Interviewer: The target is deoxyguanosine kinase from a percomorph fish, and the binder is a nanobody, each numbered sequentially along its chain.

Target: MLYDKPSRWSYTFQSYASLSRLRAQLQGPSVKLQQAENPVQFYERSVYSDRYVFASNLFESGDLTDTEWSVYQDWHTWLLNHFEPDITLDGIIYLRAPPQRCMQRLMHRGRDEERGIPLEYLEQLHFKHEAWLYHKNLRLDFDYLSELPVLVLDVAEDFKNDKIKQAAIIEKVQEFLTLL

Starting nanobody: QVQLQESGGGTVQPGGSLKLSCSAAPEFFLRSRAVGWFRQAPGQEREFVAGIKLRLGRTYYADSVKGRFTISRDNAMNAVYLQMNSVKAEDTAVYYCAARSSLGGGFRKESFDYWGQGTQVTVSS

Computed backbone of the complex, before any changes:
């Protein structure tokens, strides 16, 4: 639906995705996490990326109207400021890969709905991530987010079956976690 | 076992001030990631009041106390404080100090591993 008529459904899908992610982040830790000696809660994607990467890109591509973008930003800011103590992040891990590599991985595991995704779209998402997390030159409306520690992990090369790369990545993550 | 001790509770007039203290054994806060103050009025669930992330010192407040309460810490005294100014009758509650060693989870009460016994604050004329 989004990939067939992006302008018609972009606001609906983006808003629902943001709400769903917030609800998930507000849930308490699992029983297993509660029993862990040194528990860490990881989130695959943040409610902030929903706005600063995906919704922002939809607006710049013309898939959100000025009104839709304005309304999205308004409720996003209000809602997240209300829940800030509950959802505050301790750090971000940015899995960095070239857009061409992301396209290859997408095509390998492709879902029917994702077959029509152009490389240009992945390039646009990559640009937003680079501005926010690598170059740190994206304007953010949440001050703490600008100061949040970011670990950049180069994952351009496959590591699924490479024990050495897996160990190196784990070591970098473990070191990063001790600083938080 | 009790690793956190609250003190400084008592009776205070509306509009007055009170300072709560949460102290721990010397090494305890070195191992903690965050400290929070929570409160519970009779018949209510325990609710978040204020919190501090120990590594970077960033502070967080419930909307109901923003501008009136200040959380701070003193590493030399191994203590975290809650300065309560301009108190209101609705601030009457048992105040608990809590700490978490975990990452993630923010300041939700379920993320906190260690709790003090609580100290009563009563706002009345």
């Amino acid at each position: 639906m989004l990939y067939d008529k992006p302008s018609r459904w972009s606001y609906t899908f983006q808003s629902y995705a943001s709400l769903s992610r917030l609800r998930a982040q507000l849930q308490g830790p699992s029983v297993k996490l509660q029993q862990a000696e040194n528990p860490v809660q990881f989130y695959e994607r943040s409610v902030y990326s929903d706005r600063y990467v995906f919704a922002s890109n939809l607006f710049e591509s013309g898939d959100l109207t000025d009104t839709e973008w304005s309304v999205y930003q308004d409720w996003h800011t209000w809602l997240l400021n209300h829940f800030e103590p509950d959802i505050t992040l301790d750090g971000i891990i940015y899995l960095r890969a070239p857009p061409q590599r992301c396209m290859q991985r997408l095509m390998h595991r492709g879902r029917d709905e994702e077959r029509g995704i152009p490389l240009e779209y992945l390039e646009q998402l990559h640009f937003k991530h680079e501005a926010w997390l690598y170059h740190k030159n994206l304007r953010l409306d949440f001050d703490y987010l600008s100061e949040l520690p970011v670990l950049v992990l180069d994952v351009a090369e496959d590591f699924k079956n490479d024990k050495i790369k897996q160990a190196a990545i784990i070591e970098k993550v473990q070191e990063f976690l001790t600083l938080l | 076992q009790v690793q956190l001790q609250e003190s400084g509770g008592g009776t205070v007039q509306p509009g007055g001030s009170l300072k709560l203290s949460c102290s721990a054994a010397p090494e305890f806060f070195l191992r903690s990631r965050a400290v929070g103050w929570f409160r519970q009025a009779p018949g209510q669930e325990r609710e978040f009041v204020a919190g501090i992330k120990l590594r970077l010192g960033r502070t967080y407040y419930a909307d109901s106390v923003k501008g009136r309460f200040t959380i701070s810490r003193d590493n030399a005294m191994n203590a975290v404080y809650l300065q309560m100014n301009s108190v209101k009758a609705e601030d009457t509650a048992v105040y608990y100090c809590a700490a978490r060693s975990s990452l993630g989870g923010g300041f939700r009460k379920e993320s906190f591993d260690y709790w003090g016994q609580g100290t009563q604050v009563t706002v009345s004329s």

How does it sit?

Designer: CDR3 runs along the target's Pro39 to Gln41 and Pro85 to Asp90, reaching Leu26, Pro29 and the C-terminal leucines. CDR2 meets Thr88, Asp90 and Tyr144, while CDR1 touches the C-terminus. Every structure here, and every gain, loss or tie, is computed rather than measured. Each design modifies the template, meaning the best design so far.

Interviewer: What about R33V in CDR1? The arginine hydrogen-bonds to the backbone of target Leu177 and Leu180.

Designer: Predicted binding is unchanged, so the template stays. Valine only grazes target Asp90 and Leu180, suggesting those bonds are dispensable.

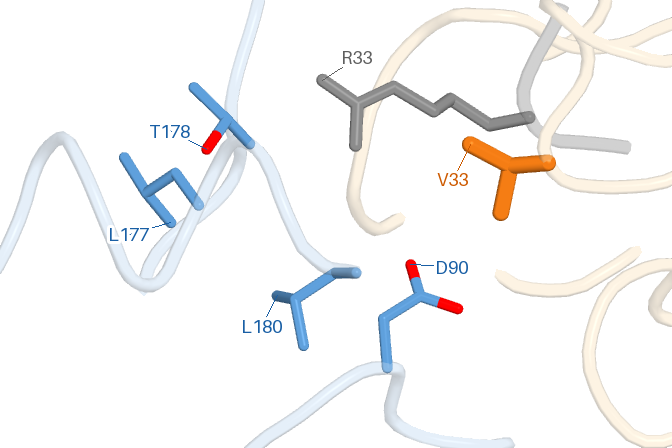
R33V near target Asp90, Leu177 and Leu180, with the old side chain gray, the new one orange and target residues blue. Throughout, dashed lines are the polar contacts of just the one model drawn; the discussion ignores those that don't recur across predictions.

Interviewer: And R58K with R108L? In CDR2, Arg58 rests against target Tyr144. In CDR3, Arg108 contacts Leu26 and Asp86 and bonds to the backbone of Gln25 and Asp86.

Designer: The pair is expected to help and becomes the template. Leu108 keeps the packing without the hydrogen bonds, Lys58 just brushes Tyr144, and binder Leu56 gains target Pro149. Leucine may suit the greasy Leu26, but neither swap alone can take credit.

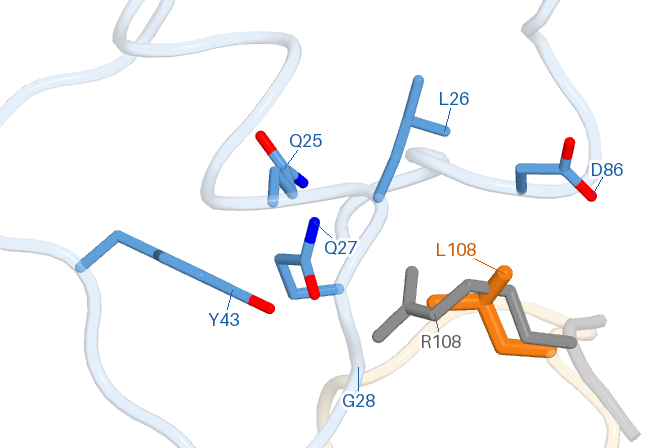
R108L beside target Gln25, Leu26 and Asp86.

Interviewer: Ser111 in CDR3 lightly touches target Pro29. What does S111E do?

Designer: It is predicted to diminish binding sharply and is dropped. No reliable placement of the binder emerges. The added charge may be unwelcome, though such a faint original contact explains little.

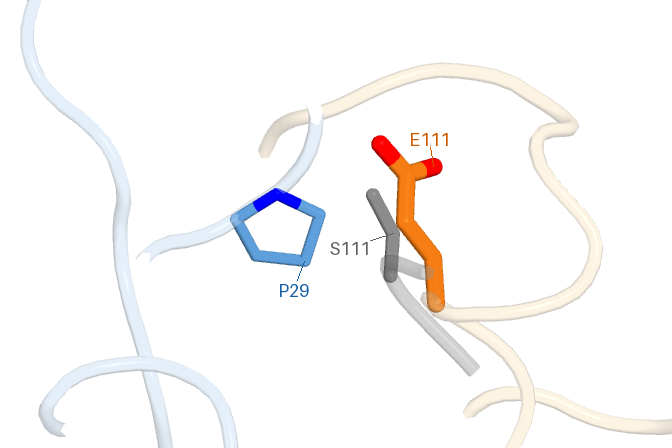
S111E near target Pro29.

Interviewer: What of K53S with S102R? Lys53 in CDR2 bonds to target Thr88 and the Leu89 backbone, and salt-bridges Asp90. Ser102 in CDR3 lies against Pro39.

Designer: This design is far inferior by the score, and its position on the target is uncertain. Serine cannot replace lysine's reach or charge, and arginine may crowd Pro39. Either could be responsible, and neither is kept.

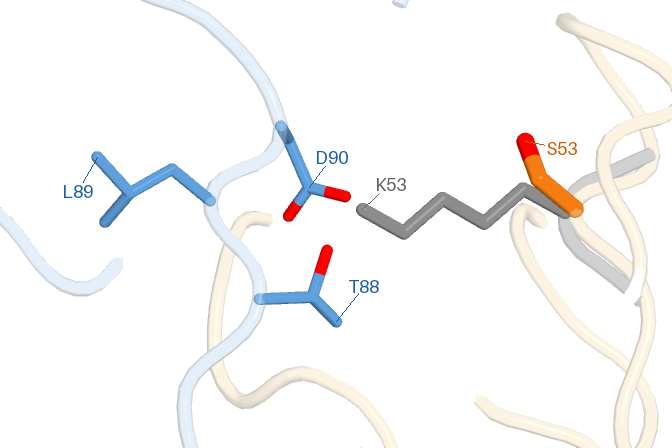
K53S, laid onto the earlier design's pose, with target Thr88, Leu89 and Asp90.

Interviewer: Take R55N, L108Y and E110L. Arg55 in CDR2 contacts target Leu180, Leu108 meets Leu26 and Asp86, and Glu110 in CDR3 meets Pro29.

Designer: Predicted binding is greatly reduced, so all are discarded. Tyr108 adds backbone bonds to Gln25 and Leu26, and Leu110 shifts to Gln34. But Asn55 nearly loses Leu180, and binder Leu56 leaves Pro149. Weakened CDR2 packing or tyrosine's bulk might outweigh the new bonds.

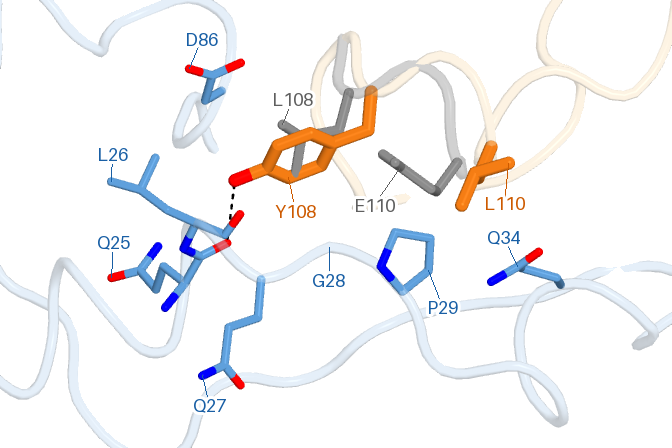
L108Y and E110L among target Gln25, Leu26, Pro29, Gln34 and Asp86.

Interviewer: How about G104R, E110V and S111F, all in CDR3? Gly104's backbone bonds to target Asp90, and the other two sit by Pro29.

Designer: They tie by the score, leaving the template in place. Arg104 bonds to the Leu33 backbone, Phe111 covers Pro29, and Val110 makes only faint contact. Binder Gly105 picks up Thr88 and Asp90, while Tyr60 loses its Thr88 bond and Arg100 its Asp90 salt bridge. Gains and losses apparently cancel.

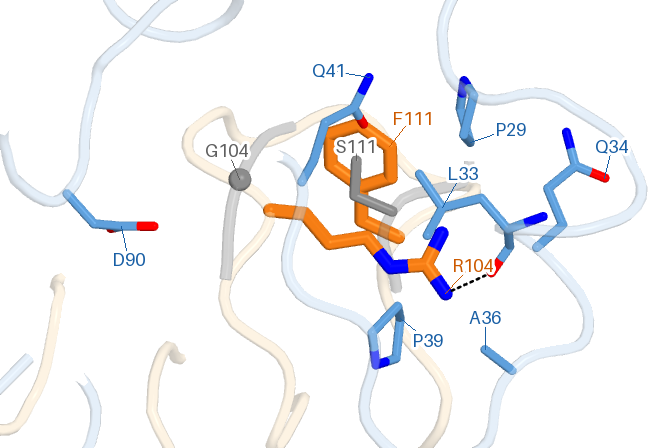
G104R and S111F near target Pro29, Leu33, Pro39 and Asp90.

Interviewer: And S102G alone, removing the side chain that rests against target Pro39?

Designer: It outperforms in silico and becomes the template. Glycine merely skims Asn38 and Pro39, so added contact isn't the explanation. Its flexible backbone may let the loop settle more comfortably.

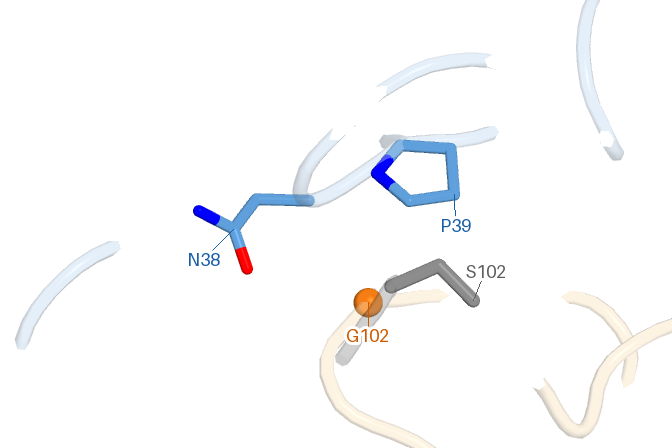
S102G beside target Asn38 and Pro39.

Interviewer: What about L103A with L108I? Leu103 in CDR3 pairs its backbone with target Pro39 and Gln41 and nestles among Val40, Asp90, Leu177 and Leu180. Leu108 contacts Leu26 and Asp86.

Designer: They are expected to hurt badly and aren't kept. Ala103 retains the backbone bonds but, of those four neighbors, reaches only Val40. Ile108 keeps its partners and adds Gly28. The emptied hydrophobic patch at 103 is the likelier cause.

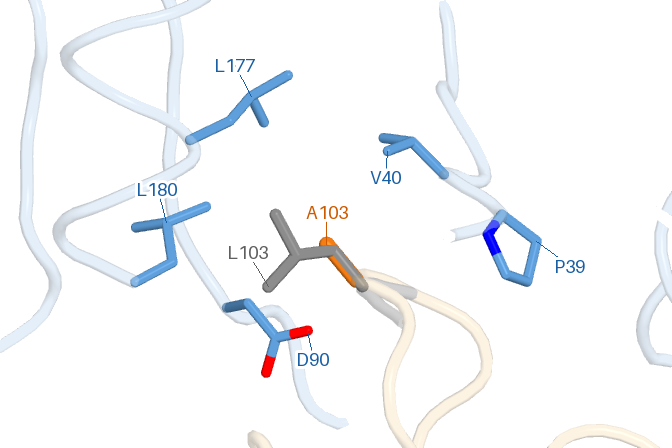
L103A with target Pro39, Val40, Asp90, Leu177 and Leu180.

Interviewer: Suppose the only swap is L108P, at that same contact with target Leu26 and Asp86?

Designer: It underperforms heavily in silico, so leucine stays. Proline meets Pro29 instead, and despite new bonds from binder Gly106 to Thr88, Lys53 and Tyr60 lose hydrogen bonds. The rigid ring probably reshapes the loop as well as abandoning Leu26.

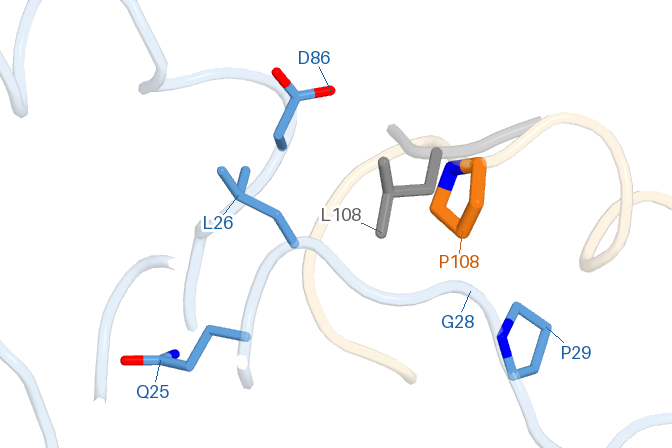
L108P near target Leu26, Pro29 and Asp86.

Interviewer: Consider Y60W, E110L and D113N. Tyr60 in CDR2 lies over target Glu84, Pro85 and Thr88, bonding to Thr88. Glu110 touches Pro29, and Asp113 in CDR3 has no lasting contact.

Designer: Predicted binding is improved, and all three enter the template. Trp60 bonds to Glu84 and extends to Tyr144, Leu110 spans Pro29 and Gln34, and Asn113 and binder Ser101 both bond to the Glu37 backbone. A broader ring and less negative charge near Glu37 are plausible reasons, though their shares can't be separated.

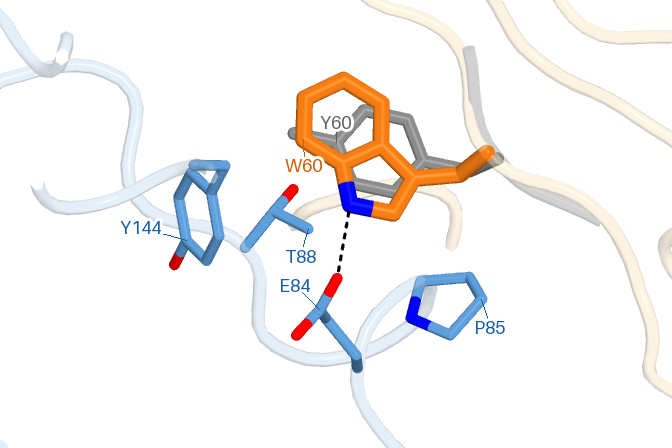
Y60W against target Glu84, Pro85, Thr88 and Tyr144.

Interviewer: And S101F with L110V? Ser101 in CDR3 now bonds to target Glu37 and Asn38, while Leu110 covers Pro29 and Gln34.

Designer: The prediction is level, and the template holds. Both new side chains make only glancing contact, and binder Lys58 loses a salt bridge to Glu147. A new one from binder Arg31 to Glu37 may compensate.

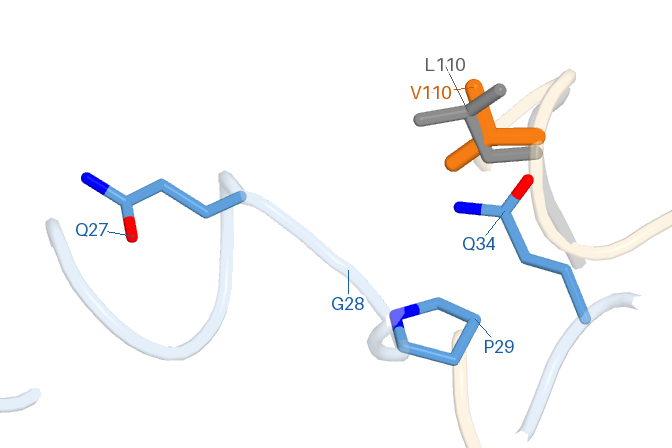
L110V near target Gln27, Gly28, Pro29 and Gln34.

Interviewer: What happens with L103F and L108D? One leucine sits among target Val40, Leu177 and Leu180, the other against Leu26 and Asp86.

Designer: The result is much inferior by the score and is set aside. Phe103 keeps all of leucine's contacts, whereas Asp108 loses both partners and only brushes Gly28 and Pro29. I suspect the aspartate, a poor match for hydrophobic Leu26 and acidic Asp86, though phenylalanine could also fit too tightly.

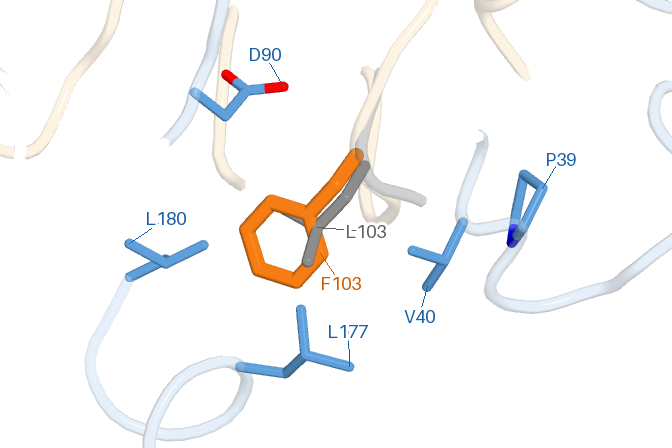
L103F among target Val40, Asp90, Leu177 and Leu180.

Interviewer: Phe107 in CDR3 lies against target Pro85 and shares a backbone bond with it. What does F107S do?

Designer: Predicted binding is drastically reduced, with no dependable binding arrangement, so phenylalanine stays. Serine could still make the backbone bond, which suggests the ring matters, covering proline or bracing the loop.

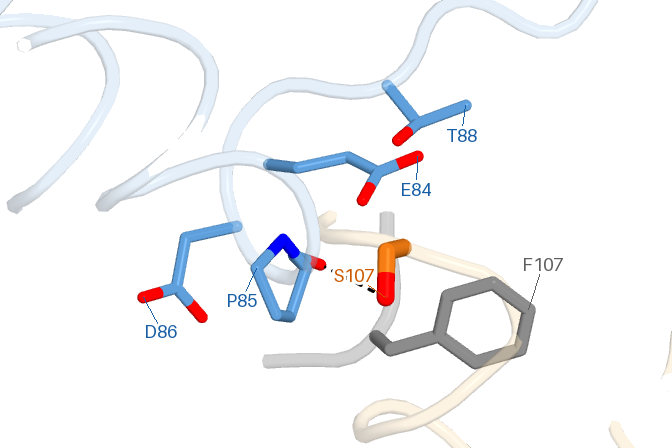
F107S near target Glu84, Pro85, Asp86 and Thr88.

Interviewer: How about R33Y with S101L? Arg33 bonds to the target's Leu177 backbone, and Ser101 to Glu37 and Asn38.

Designer: They are expected to make little difference and aren't adopted. Tyr33 preserves the bond and leans on Leu180, while Leu101 gives up serine's bonds. Both positions seem tolerant.

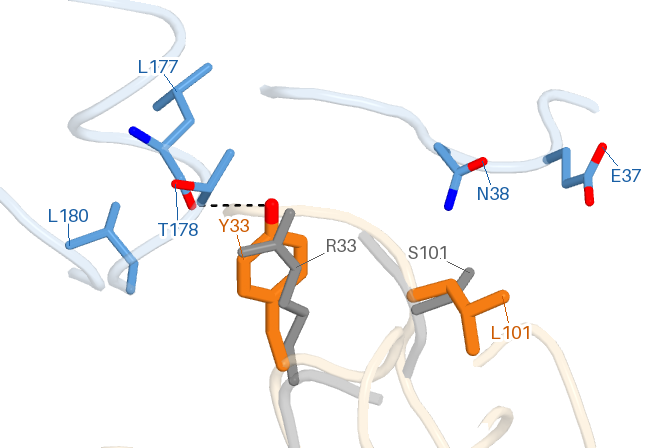
R33Y and S101L near target Glu37, Asn38, Leu177 and Leu180.

Interviewer: And L110R, replacing the leucine against target Pro29 and Gln34?

Designer: Predicted binding is unchanged, as is the template. Arginine keeps both contacts and bonds to the Leu26 and Gln27 backbone. Those bonds may only repay the cost of shedding water.

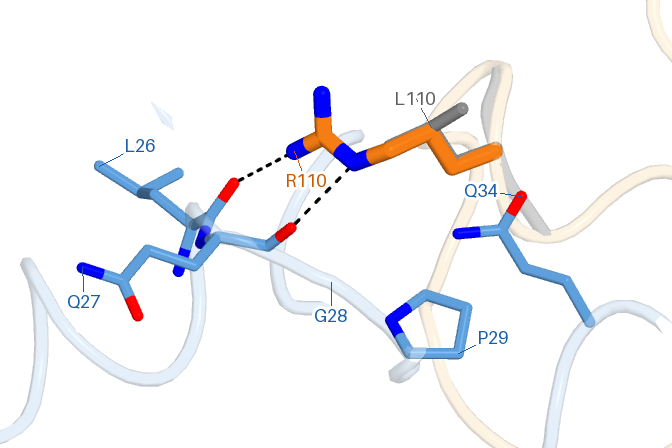
L110R beside target Leu26, Gln27, Pro29 and Gln34.

Interviewer: What if R33Y, at the bond to target Leu177, comes with L108I, at the contact with Leu26 and Asp86?

Designer: The design is on a par in silico and isn't carried forward. Tyr33 behaves as before, and Ile108 keeps both partners while adding Gly28. Isoleucine appears acceptable, which points further to L103A as the cause of that earlier drop.

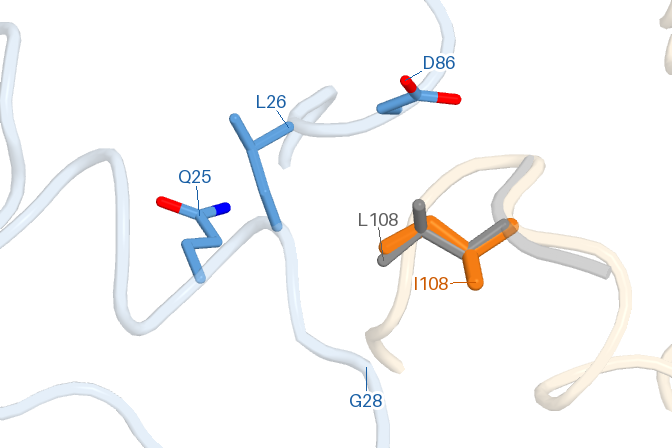
L108I with target Leu26, Gly28 and Asp86.

Interviewer: What of R55D, S101Q and L110F? Arg55 rests against target Leu180, Ser101 bonds to Glu37 and Asn38, and Leu110 covers Pro29 and Gln34.

Designer: Together they are predicted to diminish binding, so the template stands. Asp55 makes no stable contact, Gln101 grazes Asn38, and Phe110 keeps only Gln34. Binder Leu56 loses Pro149, and Trp60 its Glu84 bond. Since 101 and 110 have tolerated other swaps, shortening Arg55 is a suspect, as it was with R55N, though neither design isolates it.

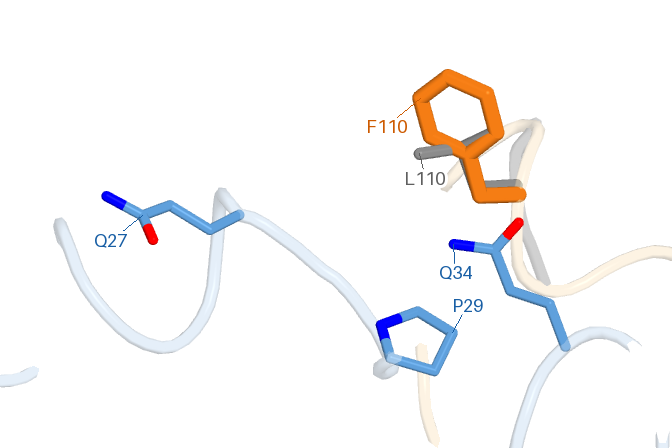
L110F near target Gln27, Pro29 and Gln34.

Interviewer: Which design is best overall?

Designer: The one carrying R58K, Y60W, S102G, R108L, E110L and D113N. It is far superior to the start by the score, with a confidently modelled interface.

Final nanobody: QVQLQESGGGTVQPGGSLKLSCSAAPEFFLRSRAVGWFRQAPGQEREFVAGIKLRLGKTWYADSVKGRFTISRDNAMNAVYLQMNSVKAEDTAVYYCAARSGLGGGFLKLSFNYWGQGTQVTVSS

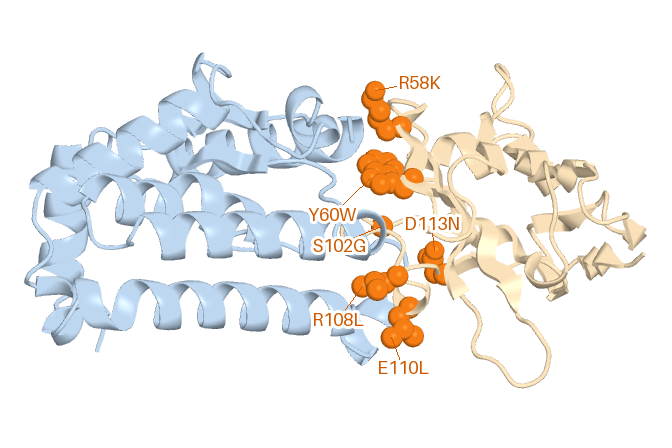
The final complex, target pale blue and binder pale orange, with side chains that differ from the start as orange spheres.

Interviewer: So what does this target want from a binder?

Designer: The predictions favor hydrophobic anchors in CDR3: leucine at 103 among target Val40, Leu177 and Leu180, phenylalanine at 107 against Pro85, and leucine or isoleucine at 108 beside Leu26. They also favor glycine at 102.

In CDR2, they support keeping Lys53 by target Asp90 and Arg55 against Leu180, with Lys58 near Glu147 and Trp60 over Pro85 and Tyr144, although these were only changed alongside other swaps. The same caution applies to Asn113 by Glu37. Binder positions 33, 101 and 110 accept varied side chains, and extra hydrogen bonds alone promise little.

The predictions argue against serine at 107, proline at 108 and glutamate at 111. With less certainty, they also disfavor shrinking 53, 55 or 103, arginine at 102, and aspartate or tyrosine at 108.